Side-chain swaps in a minibinder for a sigma-70 factor

A phenylalanine on one helix of the target, an RNA polymerase sigma-70 factor from Chitinophagaceae, nestles between the first two helices of an 80-residue minibinder. Every structure and binding outcome here comes from computation, and none from measurement.

Target sequence: MEMQVSDFDQHTDKFLLQQLTHNDKAAFTAIYQRYWKSLFREAMNVLRSQKEAEDCVQELFVSLWNRRQHLPEIADLKAYMKTAVRYRCIDRIEREMILGGYLEDFTNYMEVHHSLPSVEEELYARELAANIDQLMDKMPGKMREVFRLSRLEQLTHREIAERLQISEETVKKQIYLALKILKSHLGGASLAIIIAATFIYK

Starting binder: FAGLSDRLVELLLAAVIRVERSSPDPKADIRVAAEYAFERRADRLLAQARRSGDPEAVEQLRRRIDEDRAEFRRMLDEFL

Modelled complex:
Amino acid sequence: MEMQVSDFDQHTDKFLLQQLTHNDKAAFTAIYQRYWKSLFREAMNVLRSQKEAEDCVQELFVSLWNRRQHLPEIADLKAYMKTAVRYRCIDRIEREMILGGYLEDFTNYMEVHHSLPSVEEELYARELAANIDQLMDKMPGKMREVFRLSRLEQLTHREIAERLQISEETVKKQIYLALKILKSHLGGASLAIIIAATFIYK
Amino acid sequence: FAGLSDRLVELLLAAVIRVERSSPDPKADIRVAAEYAFERRADRLLAQARRSGDPEAVEQLRRRIDEDRAEFRRMLDEFL
């Protein structure tokens, strides 16, 4: 790396990291403002979801702050953080693949032991799925966010609690209440799938 | 529903609708399928944890799975 203007950037990162070890929130903010767009672009290349990419970048910065006293020696802060965010994104994908295996196991079991759905049944299922989305959109804000994180982002109750800064018991209560709303609008057996999808992602 | 997991949910719903229309005991069939899938996931998680070589991590995961299984069954009892 050349020892001109880019060297000032390198010393500036080193200075900011040193200030971070002294709990300097302004240094943390400076690092965030300097790199968040580049990190977001890296996360988007892996995840292809704006919301998930934002979450991964936020988790990286939360981790950086929490571990500020124990950071390894960092020669290139940008490269370090790009690598870290990439691994967080890959870990999220691997988690989704494991949880997606439940839905495949459930579906395969049903197809082995029962006949395949008709075209009419597939169309009805699509309409029912759309009704579930509409019901989710009408839920109270906290309940909607908890249920969305559990179902769509495949977070555990503990991860949701940490994300939203609430207790695991509150998370479980909000999911229970969301399921009761869905049960009142959807009928019994369709709710079993919602239950399975929601709880198994834990 | 958007993305891959949303398509899988649609497939799940279609399978459940089919069972409701064809099975003499749909709730029992759905429960068996849900419990089968739960245990398959539990087995995969434990297999992954065993590869870490940390017996305490495996035991902690097993205890968490037992708690989750109990809660999962309570939810099935209530909502099925």

Each mutant carries swaps in the binder and is compared with the baseline, the best design so far.

1. Loop residue F1 grazes target D133 and R151, while L8 in helix 1 rests on target L103. Is F1M+L8P predicted to bind more strongly, more weakly or the same? Result: More strongly, and it becomes the baseline. M1 lies against target R148 and L152, P8 only skims L103, and binder L4 gains target I132 and R151. Better seating of the N-terminus may be responsible, though neither swap is tested alone.

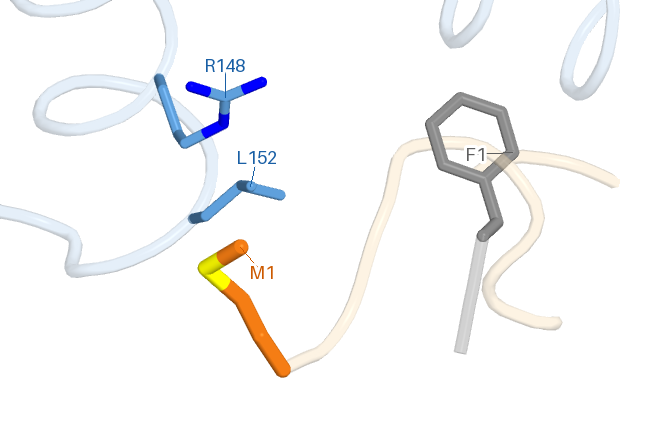
F1M beside target R148 and L152, with the old side chain gray, the new one orange and target residues blue. Only one of the repeated predictions is pictured each time, with dashes for its possible hydrogen bonds; the text goes by what most predictions agree on, which may be fewer bonds.

2. L11 in helix 1 brushes target T107. If we make L11F, do we lose predicted affinity? Result: Yes, it falls. F11 reaches target F106, M110, L116 and P117, but the binder shifts and its R40 loses packing against target D105. The ring probably fits only at a cost elsewhere.

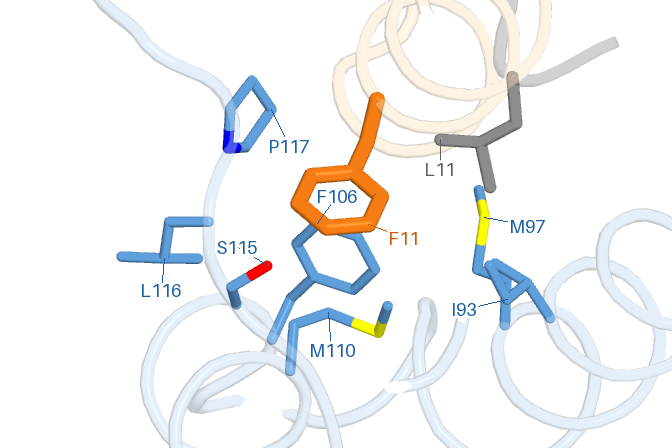
L11F with target residues including F106, M110, L116 and P117.

3. R64 in helix 3 forms salt bridges with target D91 and E94, near the like-charged R158. Suppose R64K were present: would we expect a poorer binder? Result: No, about as good, and the baseline stays. K64 leans on target Y87 instead, suggesting that those bridges are dispensable.

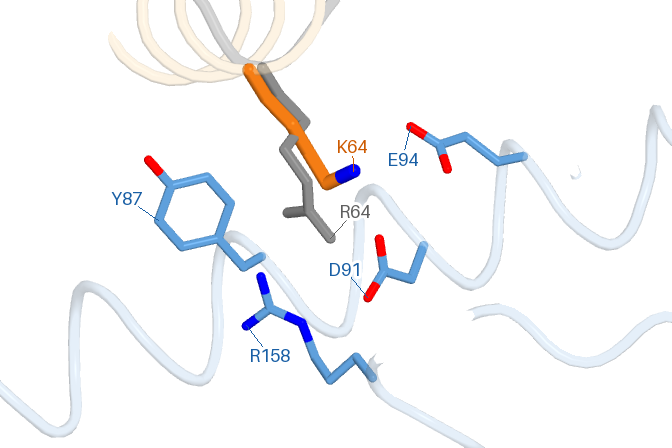
R64K with target Y87, D91, E94 and R158.

4. V16 in helix 1 sits against target F106 and I194. Any predicted binding penalty from V16F? Result: Yes, a penalty. F16 keeps the same partners, but the binder moves and its L4 leaves target I132 and R151. The space seems too tight for a ring.

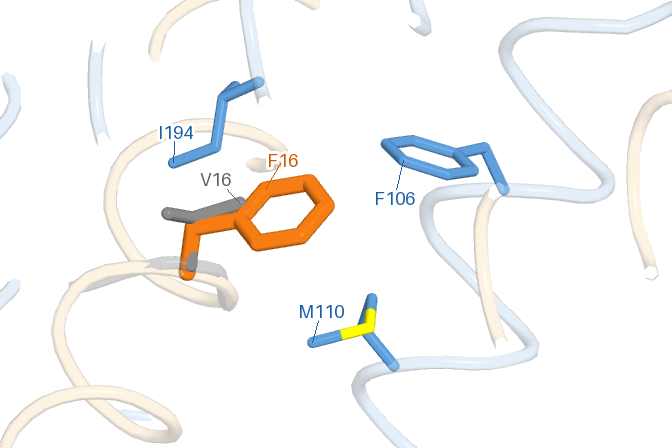
V16F with target F106, M110 and I194.

5. Loop residue M1 touches target R148 and L152, and R40 in helix 2 touches target D105. Does M1V+R40N make modelled binding stronger, weaker or no different? Result: Weaker. V1 has no lasting contact, N40 hydrogen-bonds to target R88, and the binder changes position. Either shorter side chain could be responsible.

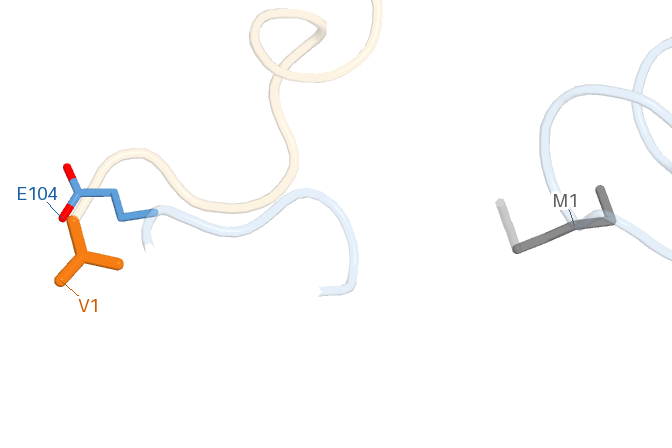
M1V with target E104.

6. E56 in helix 3 forms a salt bridge with target R86. If we make E56S, does computed affinity drop? Result: No, it is kept, as is the baseline. S56 finds no stable partner, so the charge pair probably contributes little.

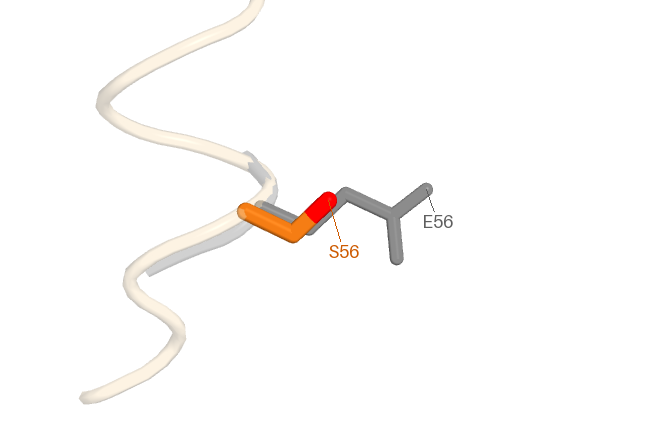
E56S, with no target residue near enough to draw.

7. R21 in helix 1 pairs with target E120 and E121, while E71 in helix 3 has no regular target partner. Would R21Y+E71Y give a poorer binder in the prediction? Result: Yes, a poorer one. Y21 still touches E121, and Y71 meets target H157 and K172. Losing the arginine's salt bridges is a plausible cause, but the swaps are not separated.

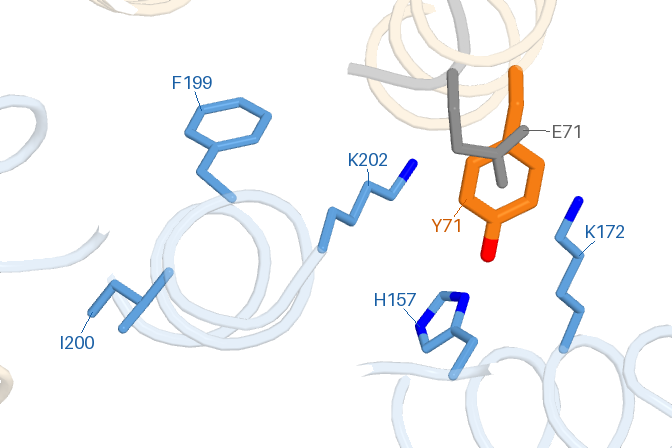
E71Y with target H157, K172, F199, I200 and K202.

8. Binder R21 bridges to target E120 and E121, and F79 in helix 3 lies among target Y176, L179, K180 and K183. Any modelled penalty from R21L+F79Y? Result: Yes, a large one. The binder cannot be placed reliably, so contacts offer no explanation. Removing a charge or burying a hydroxyl could each be costly.

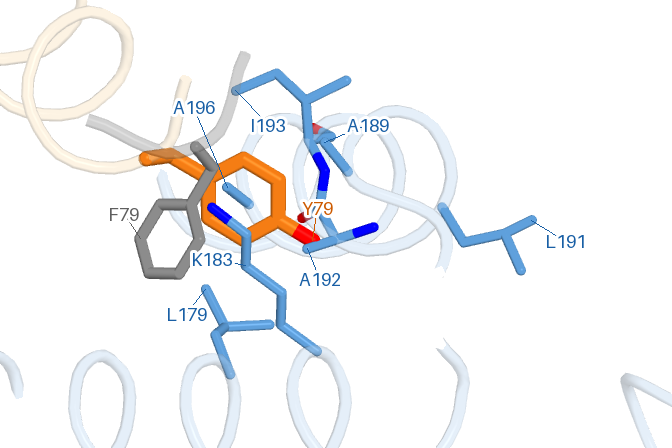
F79Y overlaid on the baseline pose, with target residues including L179, K183 and A192.

9. A57 in helix 3 lightly touches target V46 and I90. Where does A57W belong: stronger predicted binder, weaker or unchanged? Result: Unchanged, so it is not kept. W57 rests on target R86, while binder R64 trades target D91 and E94 for E168. There appears to be room for bulk here, but little reward.

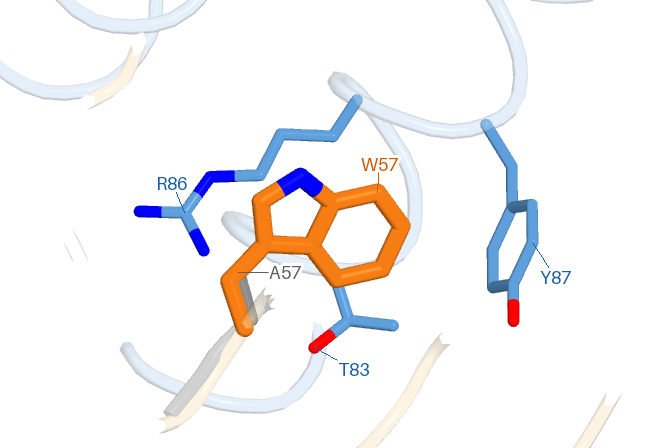
A57W with target T83, R86 and Y87.

10. R41 in helix 2 hydrogen-bonds to the backbone of target E94, and M75 in helix 3 contacts target Y176, F199 and I200. If we make R41Q+M75F, do we lose expected affinity? Result: No, it holds, and the baseline stands. Q41 meets target Y102, and F75 retains Y176 and I200. Both swaps may be tolerated, or their effects may cancel.

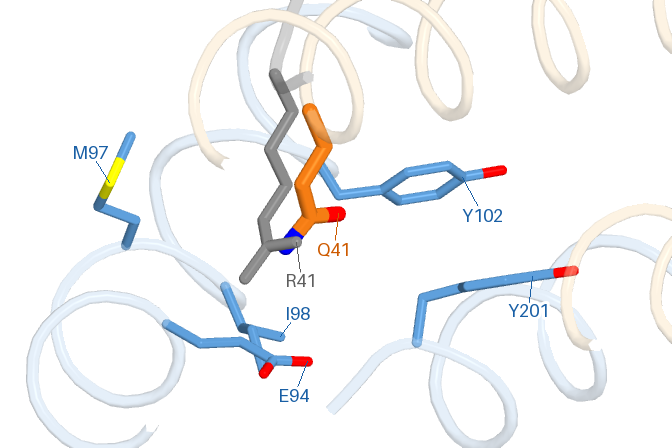
R41Q with target E94, M97, I98, Y102 and Y201.

11. Q60 in helix 3 skims target R86 and I90. Suppose Q60Y were present: would modelled binding be poorer? Result: No, about as good, and the swap is set aside. Y60 settles against target Y87, while binder L4 loses target I132 and R151. Gains and losses may balance.

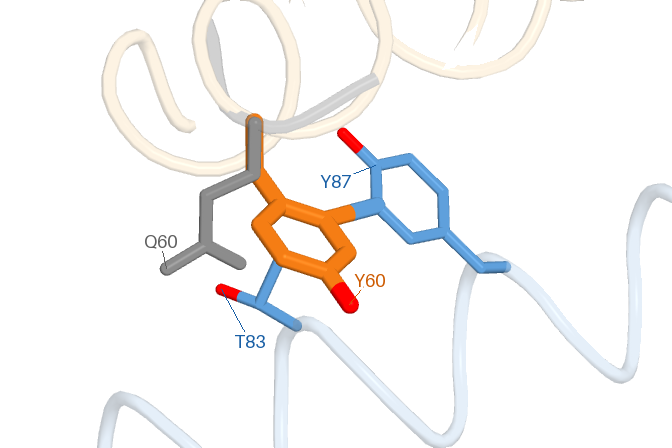
Q60Y with target T83 and Y87.

12. E20 in helix 1 touches and hydrogen-bonds to target S190. Any computed binding penalty from E20A? Result: Yes, a penalty. A20 makes no persistent contact, and binder L4 and R18 lose interactions too. Alanine is probably too short to reach this stretch of the target.

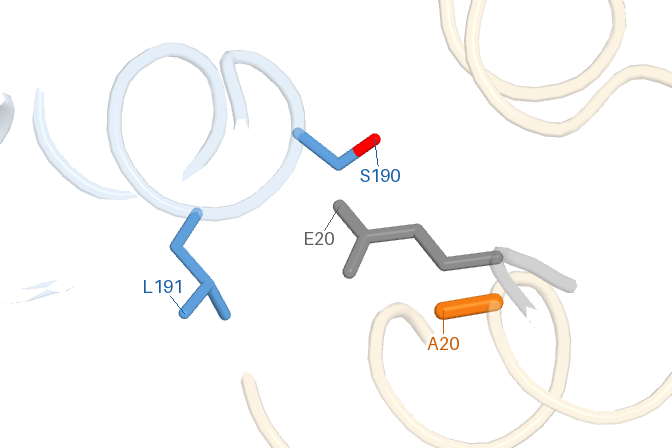
E20A with target S190 and L191.

13. D29 in helix 2 rests on target H114, and binder F79 on target Y176, L179, K180 and K183. Is D29G+F79I a stronger, weaker or equal binder by prediction? Result: Far weaker. No trustworthy arrangement emerges to show why. Glycine may loosen the helix, or isoleucine may fill the ring's space poorly.

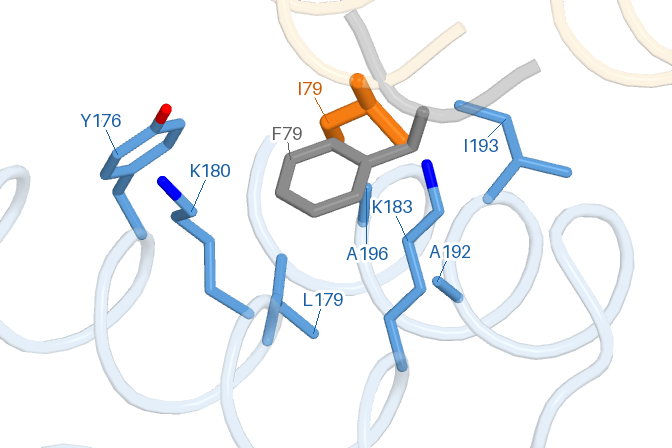
F79I overlaid on the baseline pose, with target residues including Y176, L179, K180 and K183.

14. L13 in helix 1 lies against target A125 and A129. If we make L13K, do we lose predicted affinity? Result: Yes, it falls steeply. The complex is too uncertain to read contacts from, but the likely problem is a charge forced onto a nonpolar patch.

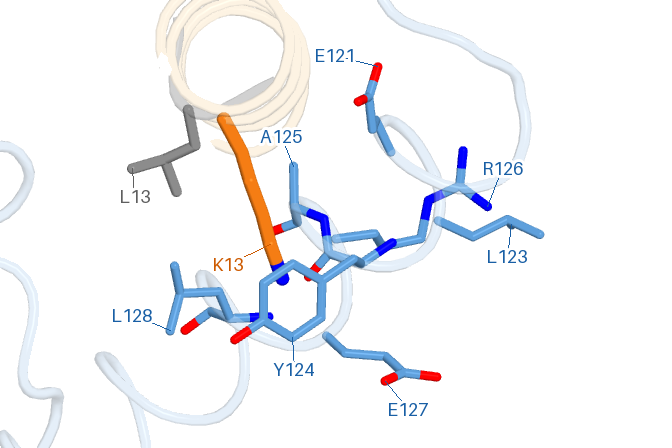
L13K overlaid on the baseline pose, with target residues including Y124, A125 and L128.

15. L12 in helix 1 contacts target L103, F106 and I194. With L12A present, would we expect a poorer binder? Result: No, a better one, which becomes the baseline. A12 keeps F106 and I194 and adds a backbone hydrogen bond with target T107. The smaller side chain may let the helices sit together more comfortably.

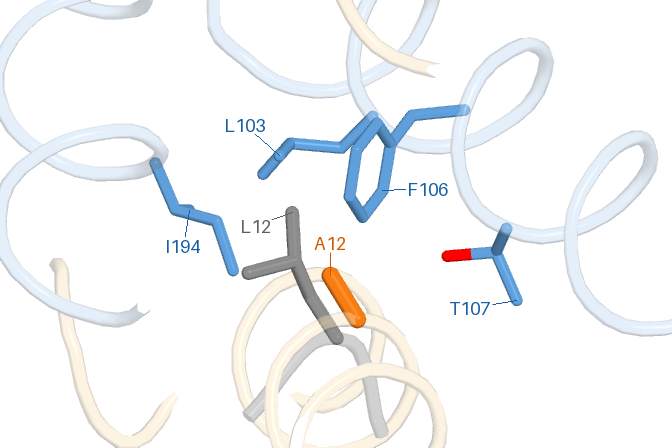
L12A with target L103, F106, T107 and I194.

16. A34 in helix 2 touches target F106 and has a backbone hydrogen bond with target Y102. Any predicted penalty from A34L? Result: None; it's a bonus, and the swap is kept. L34 preserves both interactions and also presses against Y102, plausibly filling spare room beside the aromatic rings. Binder A12 gains target I193. Binder E20 loses its hydrogen bond to target S190, so that bond itself seems inessential.

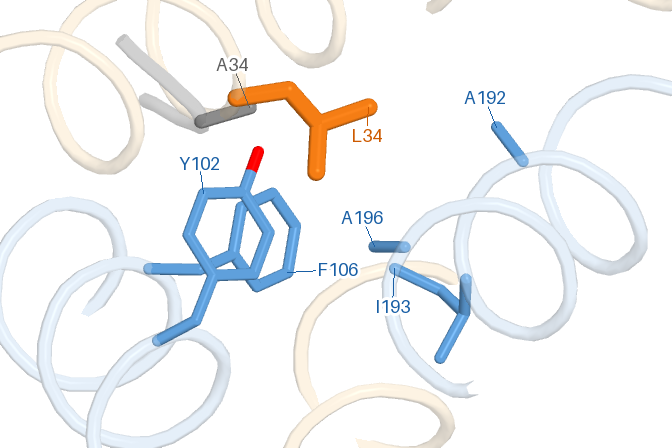
A34L with target Y102, F106, A192, I193 and A196.

The best design overall carries F1M+L8P+L12A+A34L and is predicted to bind far better than the start.

Final binder: MAGLSDRPVELALAAVIRVERSSPDPKADIRVALEYAFERRADRLLAQARRSGDPEAVEQLRRRIDEDRAEFRRMLDEFL

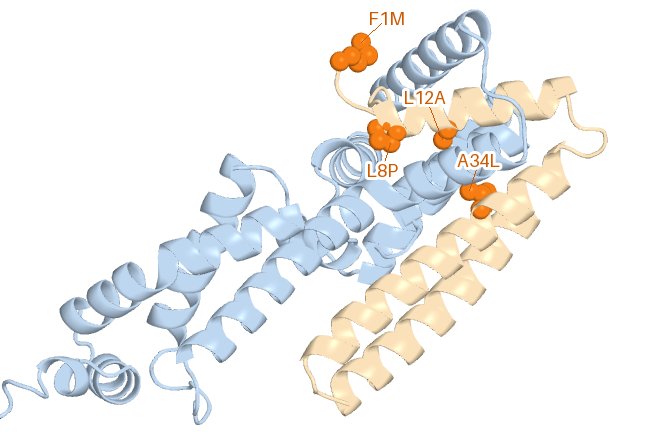
The final complex, with the target pale blue, the binder pale orange and side chains that differ from the start as orange spheres.

For this target, the predictions favor a nonpolar core with carefully sized side chains. Around target F106 and Y102, that means alanine at binder position 12, valine at 16 and leucine at 34, supported by binder A33 and A37. Binder L13 supplies a hydrophobic partner for target A125, L128 and A129. Binder F79 lodges by target Y176 and L179 and is best retained, although it is only replaced alongside other swaps.

Around that core, the favored design has arginines at 18 and 21 facing target E121, a glutamate at 20 reaching target A189, and M1 together with P8. The predictions argue against phenylalanine at binder positions 11 or 16, lysine at 13 and alanine at 20, while the swaps tried at 56, 57, 60 and 64 make little difference.